Designing a minibinder against GemA

The target is the GemA protein from Bacteroidota, or possibly one domain of it.

Target sequence: MNQEQYKAAYAILHKTGLIAQKENIVASISQGRTTSMRGLNHQESIDLIRYLKESQPSNNDRDKMIRKLYYYCHQMGWTKLNPQGRLVANGQQFDEWAVKHSYLKKKLQAYTYPELPKLVSQFEQVYKSHLKAF

Starting binder sequence: NEFDVTDEELEIMGMFGKFKMDSLKKAKTPKDLVEAFIKFKKLVKKYEKEIKPELVKKAYKSFAIAGASKLKKIKKKEFKKKGLNQ

Co-folded model of the target and the binder:
């Protein structure tokens, strides 16, 4: 296990509250061979990191809702070119709308996971109105 | 479902959206709308294998809705120009 993997594993164990289970998790990954993260071979280290990342609260569902907001931004021309020349949603433009008009009147990053579904619903209506206003 | 849209798919859909915005804003006649749709269809055909079929359907639906709104506005403007007292 390299130093980067070691630091990442400890960060996830602390964030998820699994520190007390560390030795059991490592023993399971190594099939009983070791209880030490530094005792893991290359593949076992990859397996541990994958297991720990999958045990975190799902950021995937939050990301899906944010991507749906960005999809609507793309459809309404709320976009910019990033430094690599790729077309991306204009987060500043979205945040200006969100502060002034969204139901909690705050920036996207300040929205919590439970608050996002209503924001998505609201922005979908903005998009539908945009289509009808041509 | 658009929730599972990749970064590449977002970029492609954004390109379609930008084309829609630019072409429909410029359109002044029903013929302009027909020409815009023909060009839009060529653009979608170029990239359709790189995005989910659901996104292809959404691209055409969004263009149809926005195009219909633009057509209504164009016809209203043409009606006023024919000298009807409104």
């Amino acid at each position: 296990m390299n130093q980067e993997q070691y630091k990442a594993a400890y960060a996830i164990l602390h964030k998820t509250g699994l520190i007390a289970q560390k030795e059991n998790i490592v023993a399971s990954i190594s099939q009983g061979r070791t209880t030490s993260m530094r005792g893991l071979n290359h593949q076992e280290s990859i397996d541990l990191i994958r297991y720990l990342k999958e045990s975190q609260p799902s950021n995937n569902d939050r990301d899906k809702m944010i991507r749906k907001l960005y999809y609507y931004c793309h459809q309404m021309g709320w976009t910019k070119l990033n430094p690599q020349g790729r077309l991306v949603a204009n987060g500043q433009q979205f945040d200006e709308w969100a502060v002034k008009h969204s139901y909690l009147k705050k920036k996207l990053q300040a929205y919590t996971y439970p608050e996002l579904p209503k924001l998505v619903s609201q922005f979908e209506q903005v998009y539908k109105s945009h289509l009808k206003a041509f | 479902n658009e929730f599972d849209v990749t970064d590449e798919e977002l970029e492609i859909m954004g390109m379609f959206g930008k084309f829609k915005m630019d072409s429909l804003k410029k359109a002044k006649t029903p013929k302009d709308l027909v020409e815009a749709f023909i060009k839009f269809k060529k653009l979608v055909k170029k990239y359709e294998k790189e995005i989910k079929p659901e996104l292809v359907k959404k691209a055409y639906k969004s263009f149809a809705i926005a195009g219909a709104s633009k057509l209504k506005k164009i016809k209203k403007k043409e009606f006023k120009k024919k000298g009807l007292n409104q």

Every structure and outcome described here is a computed prediction, and none has been confirmed by experiment.

1. With the starting binder as the baseline, what do the mutations E11→A + K58→A + I65→R do? The modelled interaction gets weaker. Binder E11 forms a salt bridge with target R86, which alanine cannot replace. Position 58 only grazes target Y71 either way. R65 still rests against target L131, but brings a charge to a nonpolar contact, while binder S62 trades L131 for a hydrogen bond to target Y127. Either region could account for the loss.

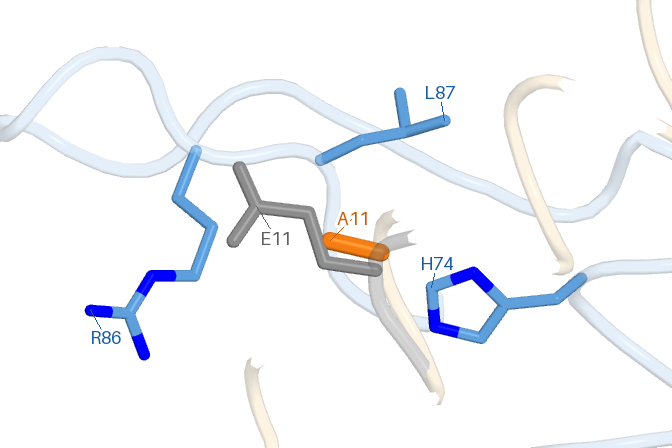
Binder E11→A, with the old side chain in gray, the new one in orange, and target H74, R86 and L87 in blue. Here and below, any dashes link polar atoms that lie close in one sampled model; the description keeps to bonds found in a majority of the models.

2. How does the binder respond to F3→Y + D7→E? Predicted affinity decreases. In the binder's opening loop, F3 lies against target K68, whereas tyrosine only skims target K68 and Y71. E7 preserves the salt bridge to target R67, so the looser aromatic contact is the more visible suspect, though neither mutation is tested alone.

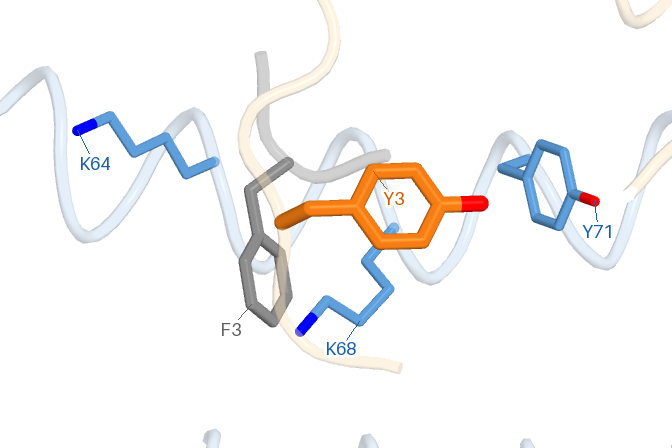
Binder F3→Y beside target K64, K68 and Y71.

3. What follows from D4→I + E11→R? The pair is predicted to destabilize the complex greatly. I4 keeps the loop's contact with target K64, but removes an acid from beside a basic surface. R11 replaces the salt bridge to target R86 with a close approach of positive charges. Both mutations plausibly worsen the charge match.

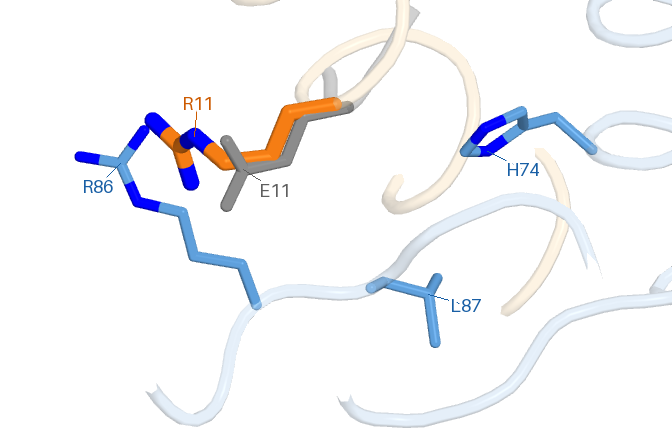
Binder E11→R near target H74, R86 and L87.

4. What is the effect of K20→I + I65→G + S69→L? The predicted effect is strongly negative. In binder helix 3, glycine gives up the contact with target L131, and L69 loses serine's hydrogen bond to the target K132 backbone and its contact with F134. Binder A66 also parts from F134, and I20 finds no steady partner. Helix 3 appears to lose much of its hold.

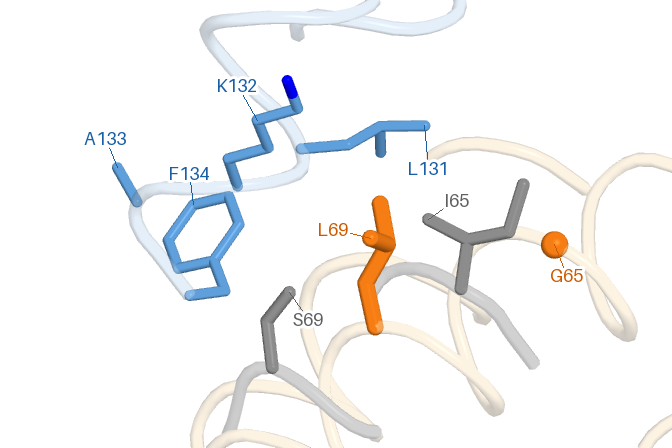
Binder S69→L and I65→G with target L131, K132, A133 and F134.

5. How does a candidate with E11→R + S62→A fare? Predicted affinity increases, and this candidate becomes the baseline. R11 gives up the salt bridge to target R86 and has no steady contact here. A62 meets target L131 as serine did, and binder K18 gains a contact with target L87. A methyl group probably suits L131 better than a hydroxyl does, though S62→A is not tested alone.

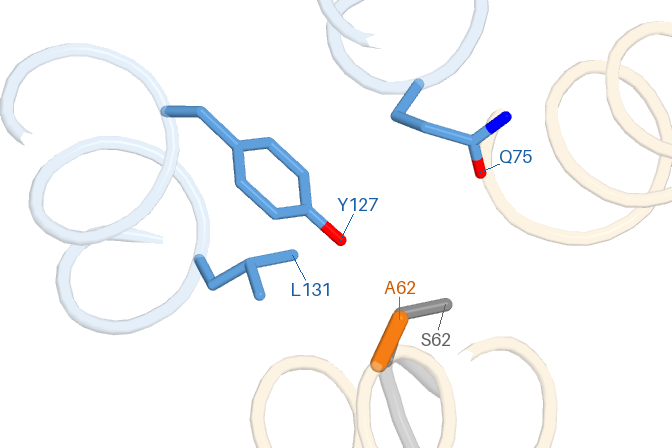
Binder S62→A among target Q75, Y127 and L131.

6. What happens when M13→L + G17→Q + K73→Y is added to this baseline? The modelled interaction gets much weaker, and the binder can no longer be placed reliably. In the baseline, binder M13 lies against target Y71, G17 sits near target H74 and Q75, and K73 hydrogen-bonds to the backbone of target A133 and F134. Crowding or the loss of lysine's bonds could be responsible.

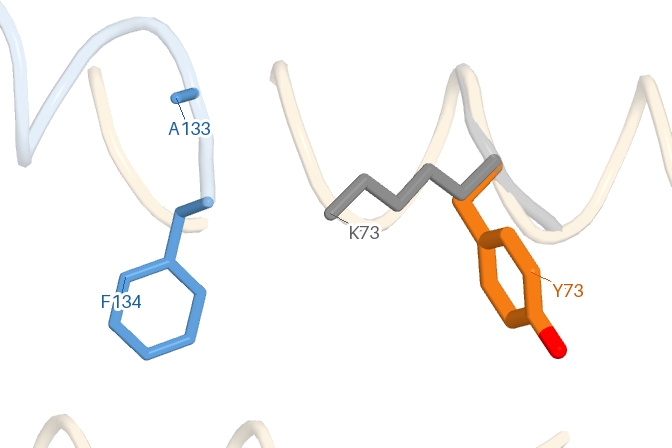
Binder K73→Y, laid onto the baseline's pose, with target A133 and F134.

7. Where does D7→S + A62→N lead? It is predicted to be very damaging, and the candidate's position on the target is uncertain. Serine cannot reproduce the salt bridge from binder D7 to target R67, and asparagine puts a larger, polar group where A62 meets target L131. Either mismatch could matter.

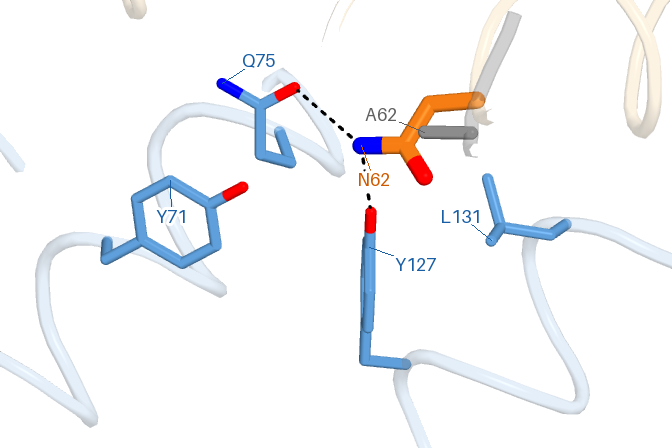
Binder A62→N with target Y71, Q75, Y127 and L131.

8. What comes of D4→W + I65→N + A66→T? Predicted affinity decreases sharply, with no dependable binding arrangement. In the baseline, binder D4 touches target K64 and forms a salt bridge with R67, while binder I65 and A66 cover target L131 and F134. The mutations remove that charge pair and make the helix 3 face more polar, probably a poor match for these hydrophobic partners.

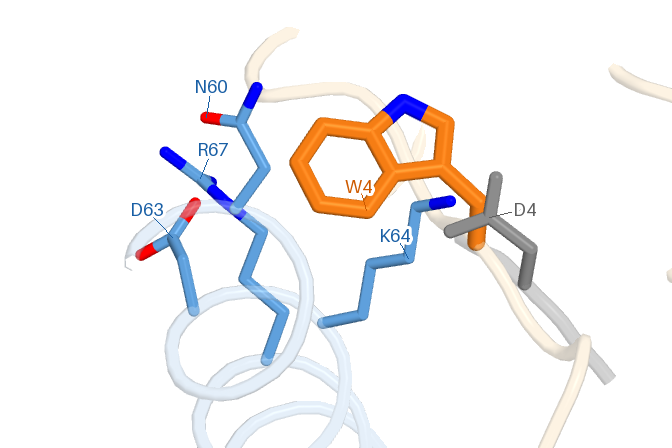
Binder D4→W near target N60, D63, K64 and R67.

9. How does M13→R + I65→V compare with the baseline? The predicted effect is heavily negative, and the modelled complex is too uncertain to interpret. Arginine puts a charge where binder M13 lies against target Y71, and valine shortens the side chain that reaches target L131 and K132. Both might loosen the fit.

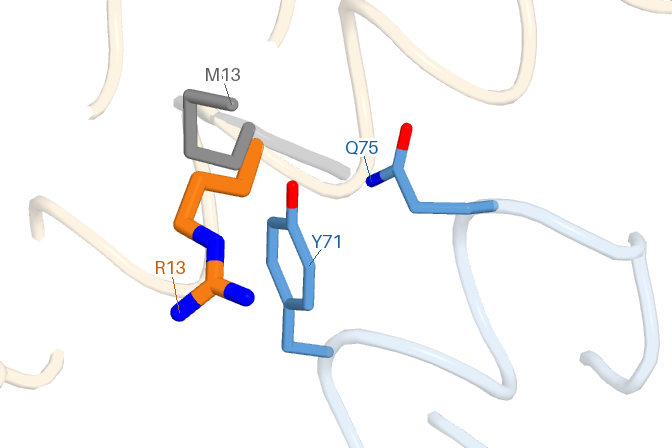
Binder M13→R, overlaid on the baseline's pose, beside target Y71 and Q75.

10. What does G14→Q + K58→M + I65→Q do? It is predicted to destabilize the complex severely, leaving no trustworthy placement. Binder G14 sits close to target H74, Q75 and L87, where glutamine may lack room. Q65 makes the contact site for target L131 polar, while binder K58 has only a glancing contact with target Y71 to lose.

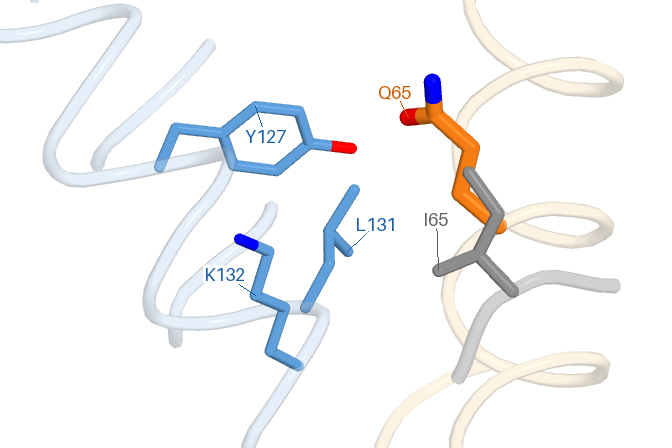
Binder I65→Q with target Y127, L131 and K132.

11. What about D7→Y + S69→L? The modelled interaction gets far weaker, and how the binder sits is unclear. Tyrosine lacks the charge that pairs binder D7 with target R67. Leucine lacks the hydroxyl with which binder S69 bonds to the backbone of target L131 and K132. Extra bulk seems a poor substitute for these polar links.

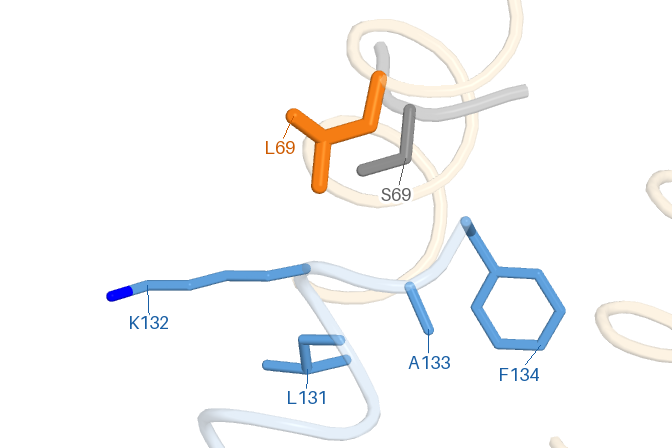
Binder S69→L beside target L131, K132, A133 and F134.

12. How does F3→M + T6→D + M21→K turn out? It is predicted to be highly damaging, and no reliable structure of the complex emerges. In the baseline, binder F3 nestles against target K68, Y71 and Y72, and binder M21 against target M76, H130 and F134. Removing the ring or charging that largely nonpolar patch could explain the result. Binder T6 only brushes target R67.

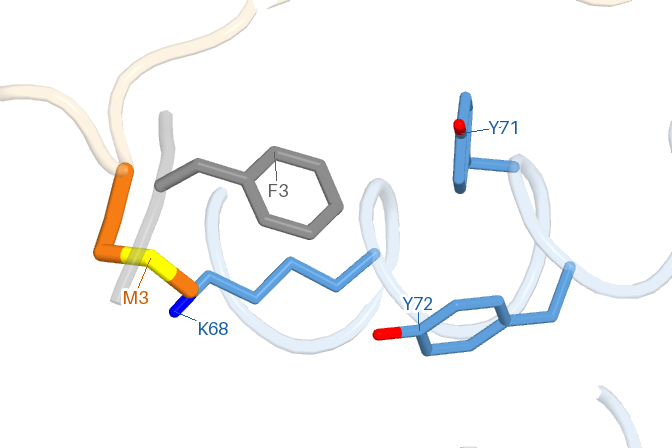
Binder F3→M, placed on the baseline's pose, with target K68, Y71 and Y72.

13. What results from L10→D + L24→I? Predicted affinity decreases steeply, and the binding geometry is unresolved. Binder L10 ordinarily sits among the rings of target Y70, Y71 and H74, where a short, charged aspartate would probably be costly to bury. Isoleucine is a milder change to the contact with target F134, but its share is unknown.

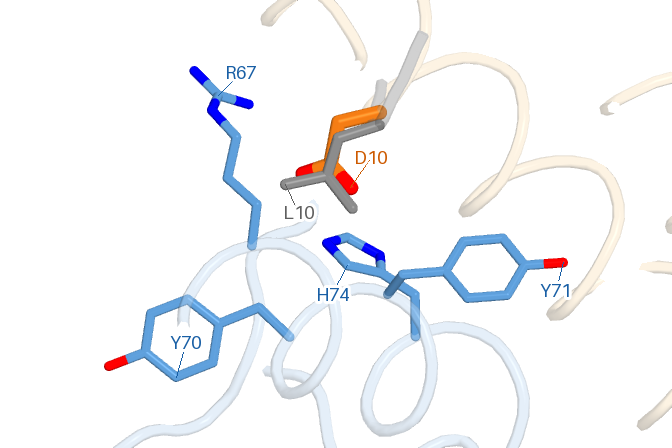
Binder L10→D among target R67, Y70, Y71 and H74.

14. How is the complex affected by G14→N + A62→Y + K73→G? The predicted effect is large and negative. N14 gains a hydrogen bond to target Q75 and leans on H74, and Y62 reaches target Y127. However, binder L10 loses target Y70 and H74, and G73 drops the bonds to the backbone of target A133 and F134. The new contacts apparently fail to repay those lost.

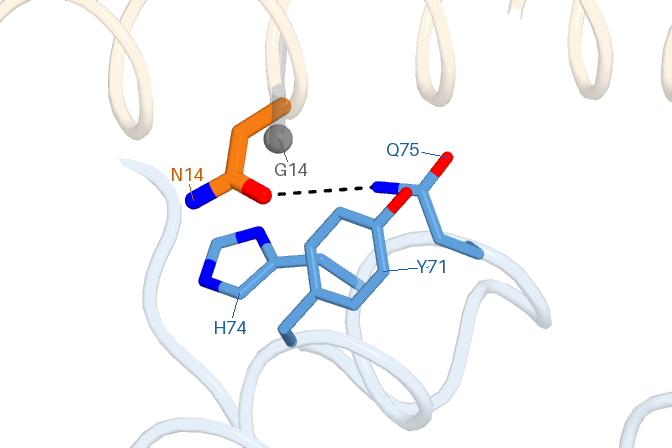
Binder G14→N next to target Y71, H74 and Q75.

15. What happens with E2→Q + F3→E + G14→V? The modelled interaction gets much weaker, with the binder's placement left in doubt. Q2 cannot keep the salt bridge to target K68, and E3 removes the ring that meets target K68, Y71 and Y72. V14 may also crowd the close approach of binder helix 1 to target H74 and Q75.

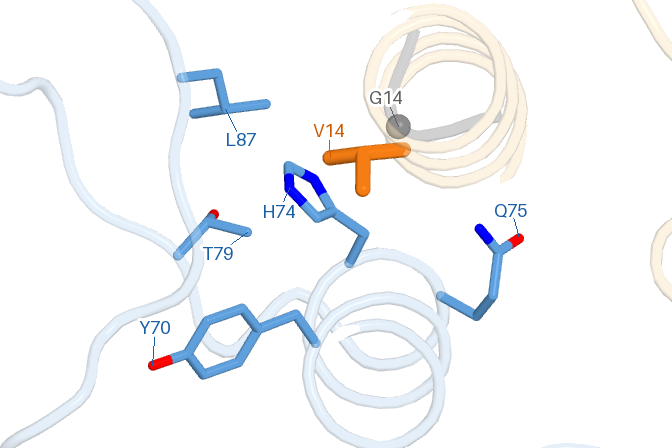
Binder G14→V, laid onto the baseline's pose, with target Y70, H74, Q75, T79 and L87.

16. How does K18→L + K20→R fare? The pair is predicted to stabilize the complex, and both mutations join the baseline. L18 gives target L87 a fully nonpolar partner. R20 keeps lysine's hydrogen bond to the target Q75 backbone and also bonds to its side chain, as arginine's broad head group allows. Either may contribute, despite lost contacts elsewhere with target K64 and Y70.

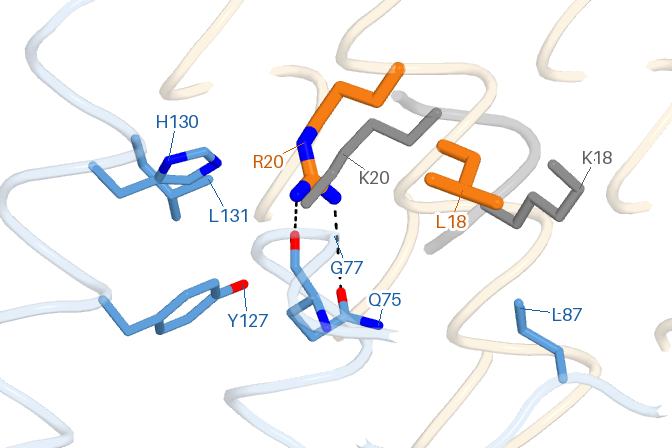
Binder K20→R and K18→L with target Q75, G77, L87, Y127, H130 and L131.

17. What does F3→E + L24→R do to this baseline? Predicted affinity decreases greatly. E3 leaves target K68 for K64. R24 still touches target F134 and adds a hydrogen bond to the L131 backbone, but binder M21 and A66 lose contact with F134, and binder S69 loses its bond to that residue's backbone. Disturbing this cluster may cost more than the new bond provides.

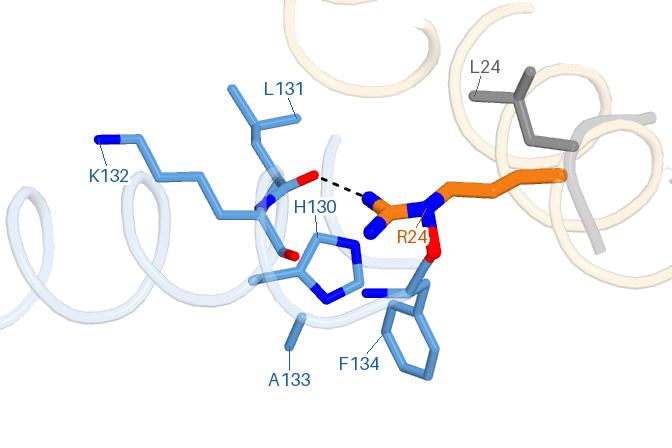
Binder L24→R beside target H130, L131, K132, A133 and F134.

18. What comes of V5→L + R11→E + K25→R? The combination is predicted to be advantageous and becomes the baseline. L5 keeps its backbone hydrogen bond to target R67 and now reaches target Y71. Restoring E11 removes the positive charge that the baseline holds near target R86, and adds contact with target L87, including a hydrogen bond to its backbone. R25 has no steady partner, so the other mutations are the likelier contributors.

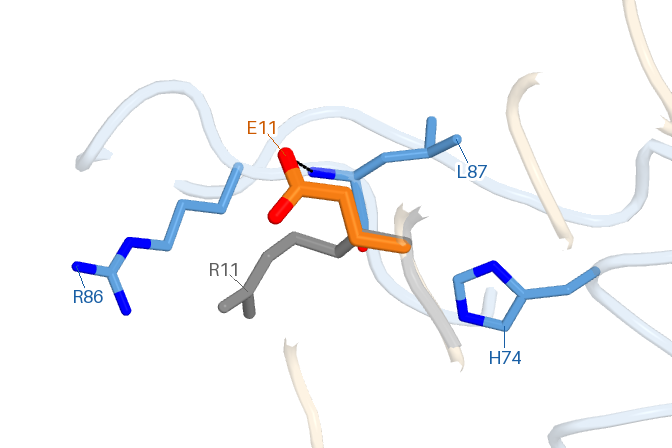
Binder R11→E, with the earlier binder laid onto the new pose, near target H74, R86 and L87.

19. What is the effect of E11→M + M15→L + A62→Y? It is predicted to destabilize the complex greatly. M11 still touches target R86, but lacks the complementary charge and loses the bond to the L87 backbone. Position 15 stays at the fringe of target L87. Y62 hydrogen-bonds to target Y71 and spreads across Q75, Y127 and L131, yet these added contacts do not rescue the candidate.

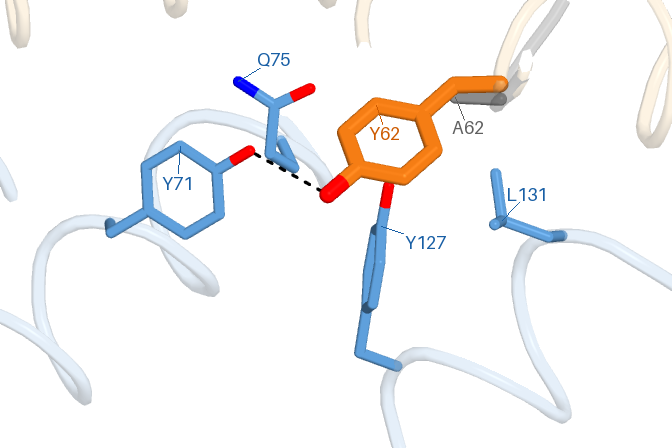
Binder A62→Y among target Y71, Q75, Y127 and L131.

The best design overall is candidate 18, which carries V5→L + K18→L + K20→R + K25→R + S62→A, with position 11 back at its original glutamate. Its modelled interaction is far stronger than the starting binder's, and its interface is predicted with confidence.

Final binder sequence: NEFDLTDEELEIMGMFGLFRMDSLRKAKTPKDLVEAFIKFKKLVKKYEKEIKPELVKKAYKAFAIAGASKLKKIKKKEFKKKGLNQ

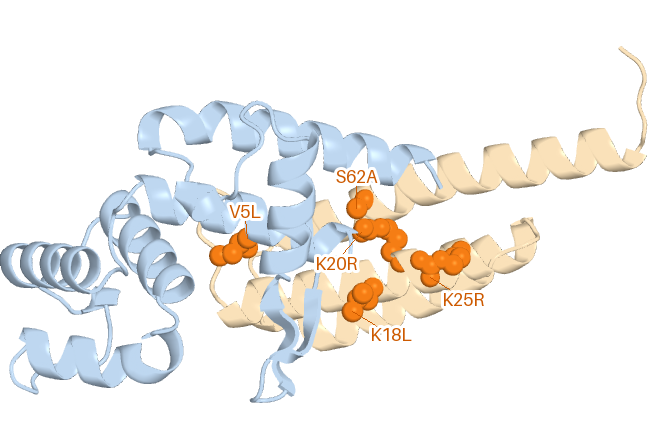
The whole final complex, with the target in pale blue, the binder in pale orange and the side chains that differ from the start as orange spheres.

What, then, does GemA want from a binder? Because the mutations come in groups, preferences at single positions are inferences. Along the opening loop and helix 1, the predictions favor acids facing the target's basic residues: binder D7 for target R67, and E11 for target R86, although one improved candidate does without E11. They also favor hydrophobic side chains at binder F3, L5, L10 and M13 around target Y71, and at binder L18 against target L87, with a hydrogen-bond donor such as binder R20 for target Q75.

Around target L131 and F134, the predictions favor a nonpolar surface made of binder M21, L24, A62, I65 and A66, with a small side chain at position 62. Binder S69 and K73 supply hydrogen bonds to the neighboring target backbone.

The predictions argue against adding bulk at binder G14 or A62, replacing F3 or I65, putting charges into the hydrophobic contacts, and removing the polar links of D7, S69 or K73. They favor new contacts that leave the main ones in place, especially the cluster around target F134.